A site made largely of β-strands poses a double chemical problem. Its exposed backbone needs hydrogen-bond partners in the correct register, while its mix of aliphatic and polar side chains needs a surface of matching shape and character. The target here, a lipocalin-like domain-containing protein from Gammaproteobacteria, presents such a site to a 74-residue minibinder. All structures and effects described are computed rather than measured, and rest on how a structure prediction model rates the interface.

Target sequence: MKMKASLLALSLLASVSCFAAETYQVSTSVYANGELIASPVMVVEADKMASITIGNDFSFNLTVKPNQDDTVGVITAVTVGNDTVTPSFTVAYGKEATMEIGSQKLTLLVSKVGS

Starting binder: EEEELSEKALEVIERSYEFFLEFAREVAERRGLADRPYYLYAEIRRTPDGDWRVVFVFRLADGFEIRNEFIVSN

A model of the two together, with the target as the first chain:
Amino acid sequence: MKMKASLLALSLLASVSCFAAETYQVSTSVYANGELIASPVMVVEADKMASITIGNDFSFNLTVKPNQDDTVGVITAVTVGNDTVTPSFTVAYGKEATMEIGSQKLTLLVSKVGS
Amino acid sequence: EEEELSEKALEVIERSYEFFLEFAREVAERRGLADRPYYLYAEIRRTPDGDWRVVFVFRLADGFEIRNEFIVSN
């Protein structure tokens, strides 16, 4: 069964104060050659891939893998133009991480949703 | 069997939609298209594993599409 929202938007629900621990908000910024290309925010469940694209010029894929300590792994693949990088991050919740790879700079911050 | 979206899955989808709209409008603004017509739709399909695959699409006036795809458990 498919549900489609063809009007303005899906009905908004009030924020739930407690989500399952498997749901995360990942805030990112992607720079290429010093220029900010995109700043996507994605809400994801643990171990489920999410992606966001802009035409054929930008693609960002990620998967969040919580660790048993208070850190979380994030596996990414980011394409700007024809330049693809596939960095992995290990970060503490609420702490921004930055990585420079070739001409790209990625920042990433992971938060638990509803806490 | 055909299951309805759970309340939890719907909350994840709606929060993701809010961030997607904000992101898509920012992209439109940087392309000089913020005040131009756009097309917006969402697709939600059941996966073979019993999850939901969600795709949001924002199509700008110049024909470029912004897409967000993710999986959410029911």
């Amino acid at each position: 069964m498919k549900m489609k929202a063809s009007l303005l938007a899906l009905s908004l629900l009030a924020s739930v104060s407690c989500f399952a621990a498997e749901t995360y908000q990942v805030s990112t910024s992607v720079y290429a050659n010093g220029e900010l290309i995109a700043s996507p925010v994605m809400v994801v469940e643990a171990d489920k891939m999410a992606s966001i694209t802009i035409g054929n010029d930008f693609s960002f894929n990620l998967t969040v893998k919580p660790n048993q300590d208070d850190t979380v792994g994030v596996i990414t693949a980011v394409t700007v133009g024809n330049d693809t990088v596939t960095p992995s991050f290990t970060v503490a919740y609420g702490k921004e991480a930055t990585m420079e790879i070739g001409s790209q700079k990625l920042t990433l911050l992971v938060s638990k949703v509803g806490s | 069997e055909e299951e309805e979206l759970s309340e939890k899955a719907l909350e994840v989808i709606e929060r993701s939609y809010e961030f997607f709209l904000e992101f898509a409008r920012e992209v439109a603004e940087r392309r000089g298209l913020a005040d131009r017509p756009y097309y917006l739709y969402a697709e939600i399909r059941r996966t073979p594993d019993g999850d939901w695959r969600v795709v949001f699409v924002f199509r700008l006036a110049d024909g470029f599409e912004i897409r967000n795809e993710f999986i959410v458990s029911n």

At the start, the binder's third strand pairs with the target backbone at Ser51, Thr53 and Gly55, while its first helix covers target residues including Pro40, Val41, Val43, Ile52 and Ile54. Each trial alters the binder and is compared with the running best.

## Trial 1: F23L

Binder Phe23, in the first helix, lies against target Ala38, Ser39, Pro40, Ile52 and Ile54. Replacing it with leucine is predicted to improve binding, and F23L is carried forward. Leucine keeps only the Pro40 contact, but binder Glu26 now touches target Ala38 and hydrogen-bonds to Ser39. The smaller hydrophobic side chain may let the helix settle more comfortably.

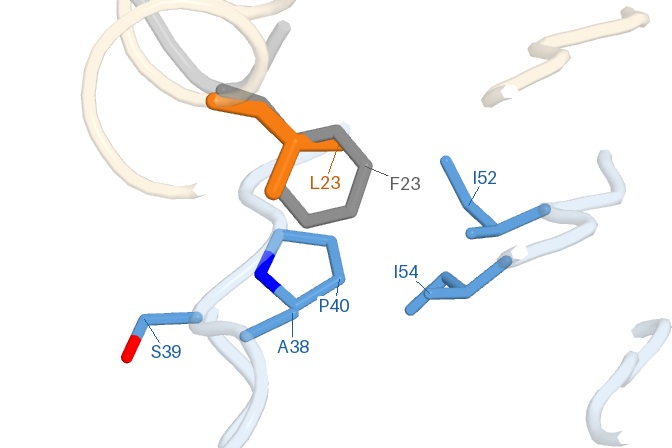
F23L, with the old side chain in gray, the new one in orange, and target Ala38, Ser39, Pro40, Ile52 and Ile54 in blue. These views use one predicted model apiece and draw its polar contacts as dashes; only those that persist from model to model count as bonds in the text.

## Trial 2: S16K/R67K

Binder Ser16 grazes target Val43 from the helix, and binder Arg67 pairs its backbone with target Thr53. With lysine at both positions, predicted binding is far weaker, and the pair is dropped. No reliable pose emerges. A long, charged side chain beside Val43 is a plausible cause, but the substitutions are not tested separately.

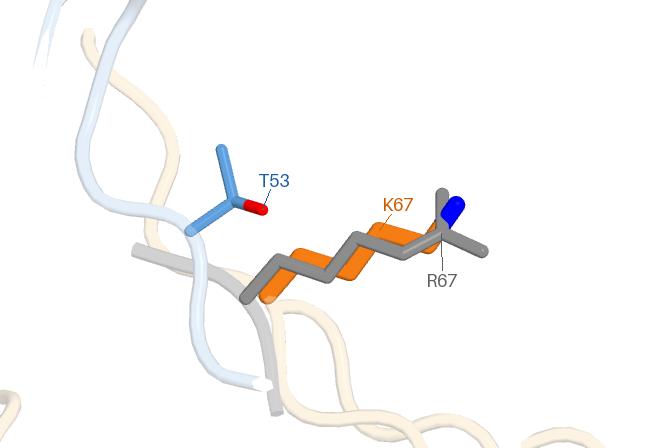
R67K beside target Thr53.

## Trial 3: F64Y/V72P

In the binder's third strand, Phe64 rests on target Ile54 and Gly55, while Val72 just reaches target Glu45. The variant is a poorer predicted binder and is set aside. Tyr64 keeps the ring's contacts and adds a hydrogen bond to target Asp57, but the pose shifts. Proline lacks an amide hydrogen and may distort the strand, although either substitution could be responsible.

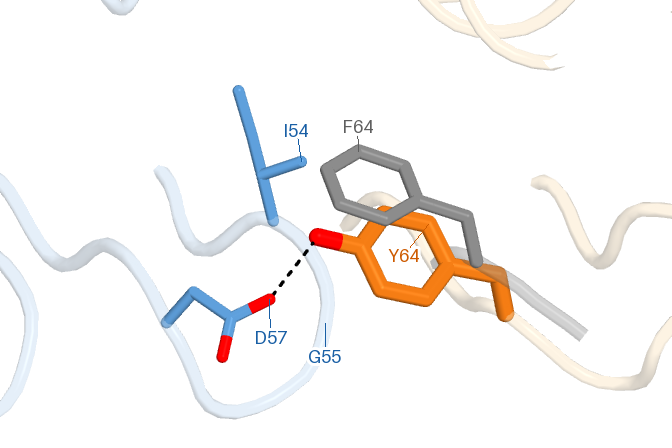
F64Y with target Ile54, Gly55 and Asp57.

## Trial 4: E14K

Glu14, in the binder's first helix, has no consistent target partner. Reversing its charge leaves predicted affinity about the same, so the running best stands. In a shifted pose, Lys14 meets target Leu12 and Ala14, and binder Glu11 meets target Phe19. These contacts near the target's N-terminus appear to add little.

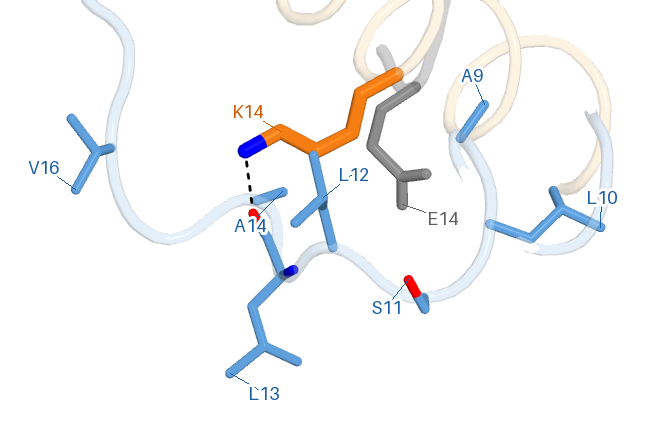
E14K near the target segment that includes Leu12 and Ala14.

## Trial 5: N68R

From the pairing strand, binder Asn68 hydrogen-bonds to the backbone of target Ser51 and sits against target Ile52. Arginine is predicted to impair binding severely and is not kept. The variant cannot be placed on the target with confidence. A short amide probably suits this spot beside the paired backbones, where a long, charged side chain would be hard to accommodate.

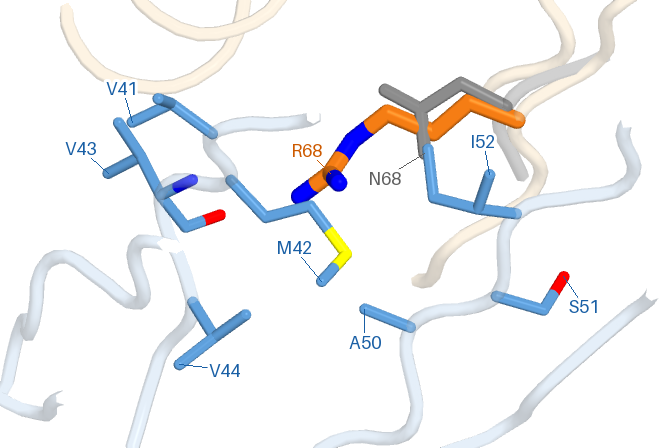
N68R laid onto the earlier pose, among target residues including Val43, Ser51 and Ile52.

## Trial 6: L10M

Binder Leu10, in the first helix, makes no lasting contact with the target. The methionine variant performs comparably in silico and is not adopted. Its flexible side chain reaches the target's own Leu10, another N-terminal contact without evident benefit.

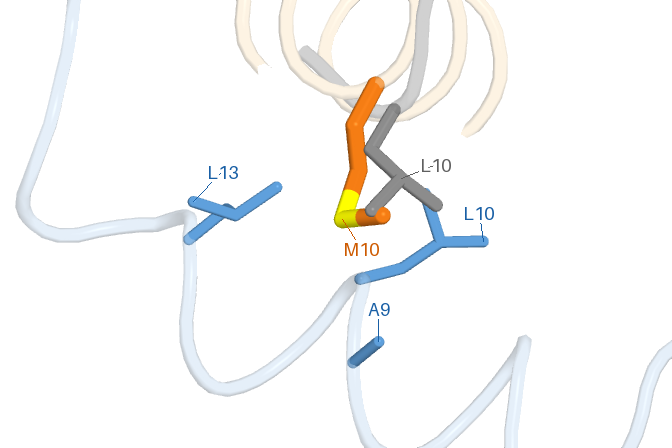
L10M with target Ala9, Leu10 and Leu13.

## Trial 7: R30L/N68V

Binder Arg30 lies along target Leu36 and Ile37, while binder Asn68 engages target Ser51 and Ile52. Predicted affinity decreases sharply, and both substitutions are discarded. The pose moves, with Leu30 only brushing its former partners. Val68 still touches Ile52 but cannot hydrogen-bond through its side chain. Together with trial 5, this suggests that the asparagine's bond to Ser51 matters, though lost packing at position 30 may contribute.

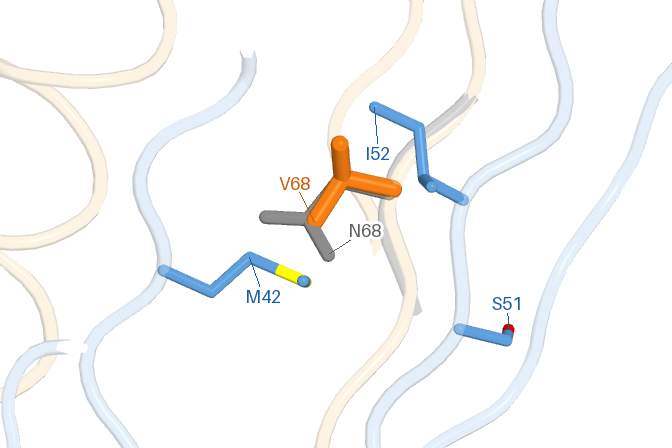
N68V with target Met42, Ser51 and Ile52.

## Trial 8: F19R/I66F

Phe19 of the binder helix covers target Gln25, Val41 and Val43, and binder Ile66 lightly contacts target Thr53. This variant underperforms greatly in silico and is dropped. It yields no trustworthy pose. Putting a charge against the valines would plausibly be costly, but the bulkier ring at position 66 could also disturb the fit.

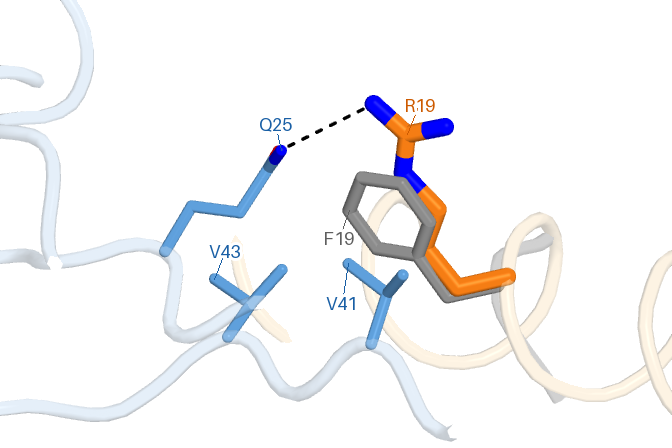
F19R with target Gln25, Val41 and Val43.

## Trial 9: E26M

Binder Glu26 touches target Ala38 and hydrogen-bonds to the side chain and backbone of target Ser39. With methionine, predicted binding is essentially unchanged, and glutamate stays. Met26 lies against target Leu36 and Ala38 in a shifted pose, and binder Arg30 forms a salt bridge with target Glu35. The new interactions may offset the lost hydrogen bonds, or those bonds may be worth little.

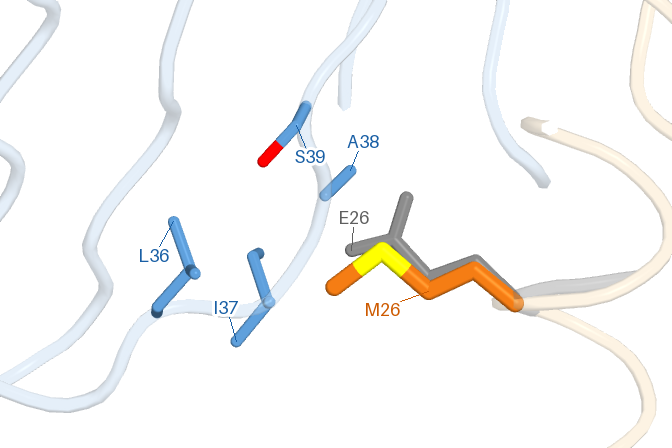
E26M, with the old binder laid onto the new pose, beside target Leu36, Ile37, Ala38 and Ser39.

## Trial 10: E65D

Binder Glu65 pairs with target Gly55, backbone to backbone. Shortening it to aspartate makes little difference to predicted affinity, and the substitution is not retained. The hydrogen bond survives a shift in pose, as is reasonable for an interaction that does not use the side chain.

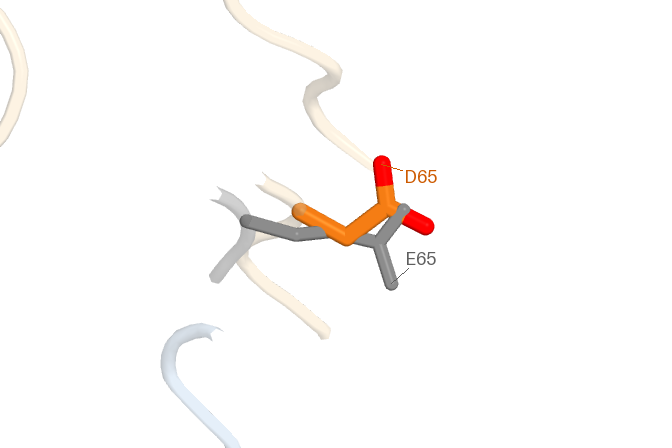
E65D, with no target residue close enough to be drawn.

## Trial 11: E26A

Alanine removes the carboxylate that binder Glu26 offers to target Ser39. The result is a similar predicted binder, leaving the running best in place. Ala26 has no stable target contact, while the shifted pose brings binder Leu23 to target Ile52 and binder Arg30 to target Glu35. As with methionine, the hydrogen bonds to Ser39 seem dispensable.

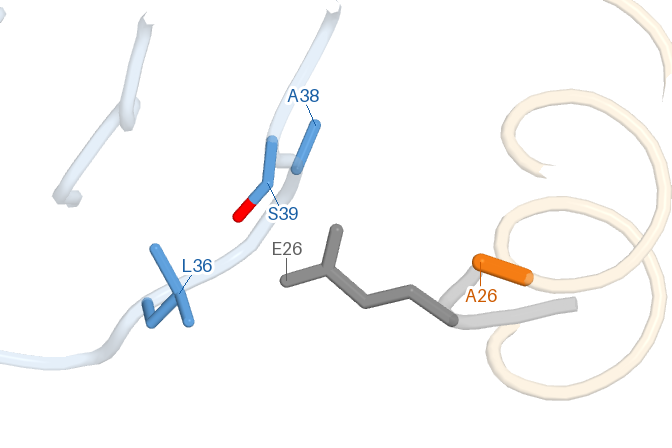
E26A with target Leu36, Ala38 and Ser39.

## Trial 12: V72N

Binder Val72, at the end of the pairing strand, skims target Glu45. Asparagine is predicted to have little effect on binding and is not taken forward. The pose shifts, but the contact with Glu45 remains marginal, which probably explains the tolerance for a polar side chain.

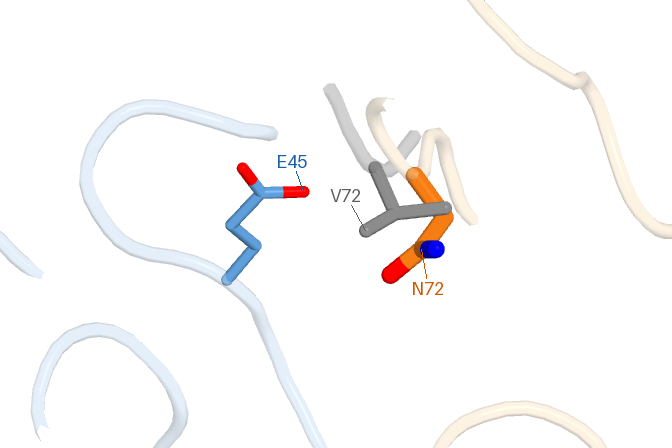
V72N beside target Glu45.

## Trial 13: V12I

From the first helix, binder Val12 only just reaches target Thr23, Val43 and Glu45. Predicted affinity increases with isoleucine, and V12I joins the running best. Ile12 sits firmly against those same residues, and in the adjusted pose binder Leu23 meets target Ile52, although some other helix contacts lapse. The extra carbon likely fills a small gap while preserving nonpolar character.

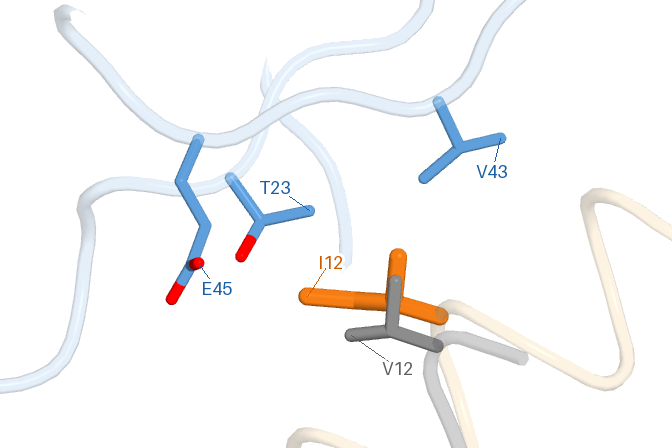
V12I with target Thr23, Val43 and Glu45.

## Trial 14: L40V

Leu40 belongs to the binder's first strand and has no regular target contact. Valine leaves predicted binding much as it was, so leucine remains. The smaller residue also stays off the interface, and the fold apparently tolerates it.

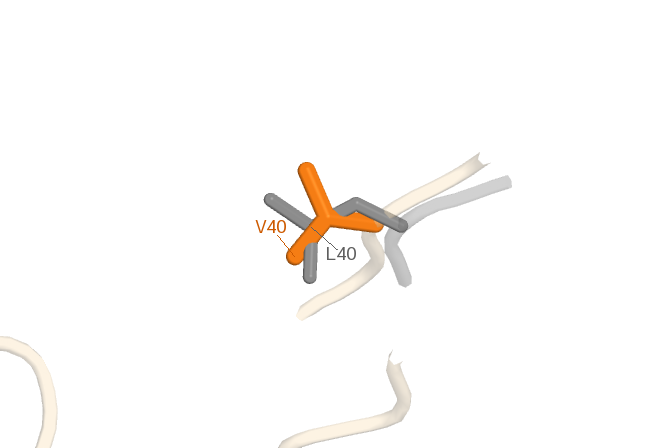
L40V, with no target residue near enough to show.

## Trial 15: A34G

Binder Ala34 sits in a loop without a steady target partner. The glycine variant roughly matches the running best in silico and is not kept. It gains no contact, and any added flexibility seems inconsequential.

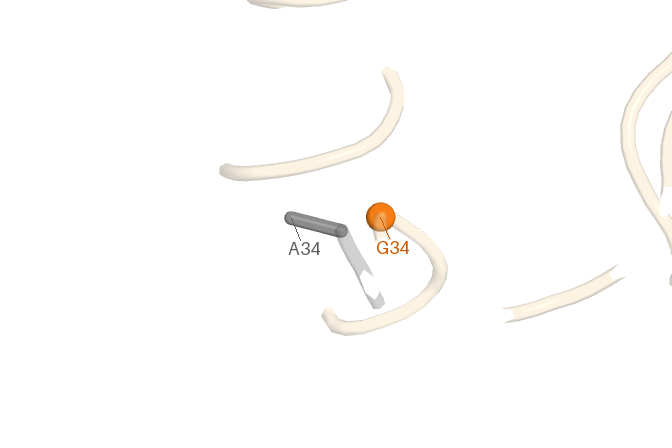
A34G, with no target residue within drawing range.

## Trial 16: D35G/R67L

Binder Asp35 is a loop residue off the interface, and binder Arg67 holds target Thr53 through its backbone. The variant outperforms the running best in silico, and both substitutions are carried forward. Leu67 preserves the backbone bond and also packs against Thr53, whereas Gly35 has no target partner. Binder Glu26 regains its hydrogen bonds to target Ser39, and binder Arg30 meets target Leu36. Leucine may suit the threonine's methyl group, but an indirect benefit from the loop cannot be excluded.

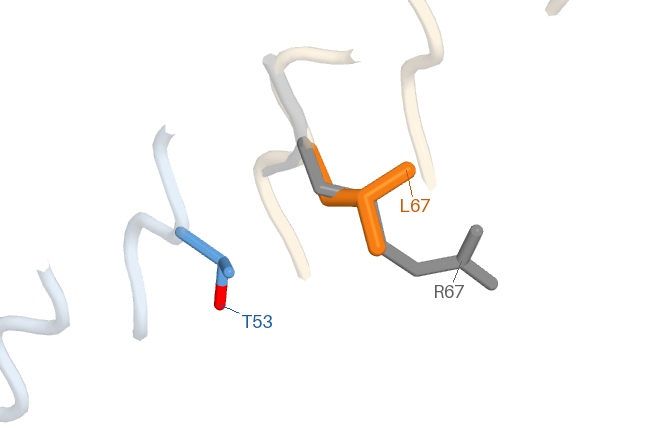
R67L beside target Thr53.

## Trial 17: D51S

Asp51, in the binder's second strand, forms a salt bridge with target Lys48. Predicted affinity holds about level with serine, and the running best is unchanged. The serine scarcely reaches the lysine, suggesting that the ion pair contributes little, as is common where water competes for the charges.

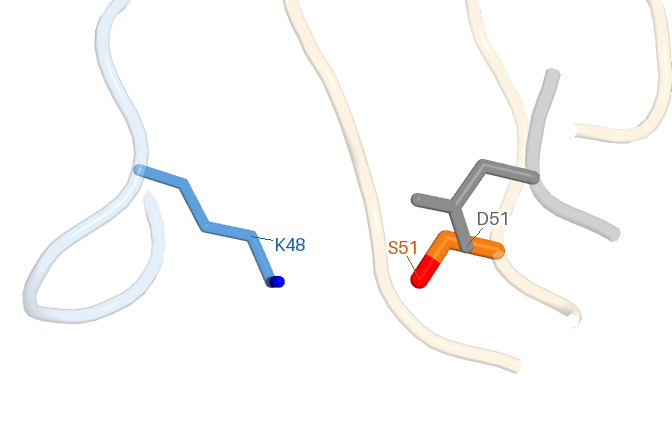
D51S beside target Lys48.

## Trial 18: A42V

Binder Ala42, in the first strand, has no persistent target contact. Predicted binding is weaker with valine, which is rejected. Val42 makes no steady contact either, but a salt bridge between binder Arg31 and target Asp57 disappears. Local contacts do not explain the result, though added bulk might disturb the binder's own packing.

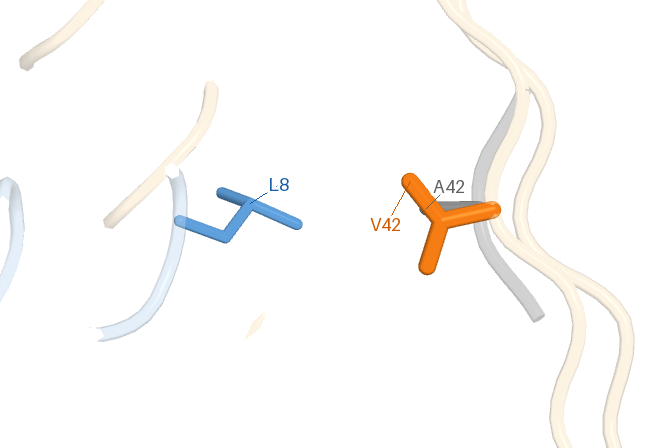
A42V, with the old binder laid onto the new pose, near target Leu8.

## The resulting design

The overall best carries V12I/F23L/D35G/R67L. It is a far better predicted binder than the starting design, and its interface is modelled with confidence.

Final binder: EEEELSEKALEIIERSYEFFLELAREVAERRGLAGRPYYLYAEIRRTPDGDWRVVFVFRLADGFEILNEFIVSN

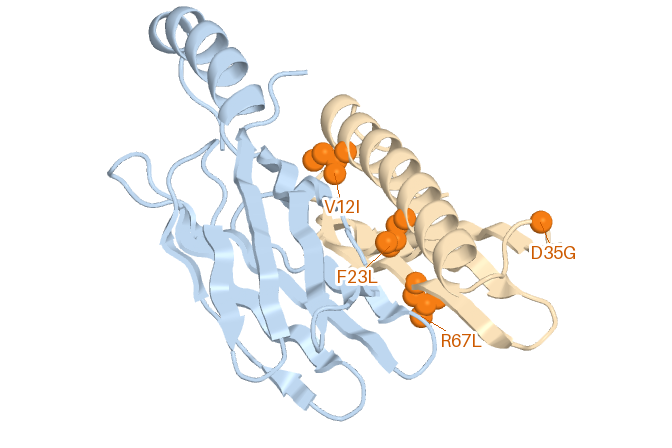
The final complex, with the target in pale blue, the binder in pale orange and side chains that differ from the start as orange spheres.

## What this target wants

The predictions favor a paired strand supported by a hydrophobic helix face. On the strand, binder positions 65, 67 and 69 bond through their backbones to target Gly55, Thr53 and Ser51. Asparagine is preferred at binder position 68, where its short amide reaches the target backbone. Leucine at 67 adds packing against Thr53, although its predicted benefit is seen only together with D35G.

On the helix, the favored side chains are nonpolar and closely sized: Ile12 against target Thr23, Val43 and Glu45, Phe19 over target Val41 and Val43, and Leu23 against target Pro40 and Ile52. Fit appears to matter more than bulk, since position 12 prefers the larger residue tried and position 23 the smaller. The polar contacts of binder Glu26 and Asp51 appear optional, and reaching toward the target's N-terminus brings no clear predicted gain.

The predictions argue directly against arginine at binder position 68 and valine at 42. With less certainty, because the evidence comes from paired substitutions, they also discourage positive charge at 16 or 19, a nonpolar residue at 68 and proline in the pairing strand.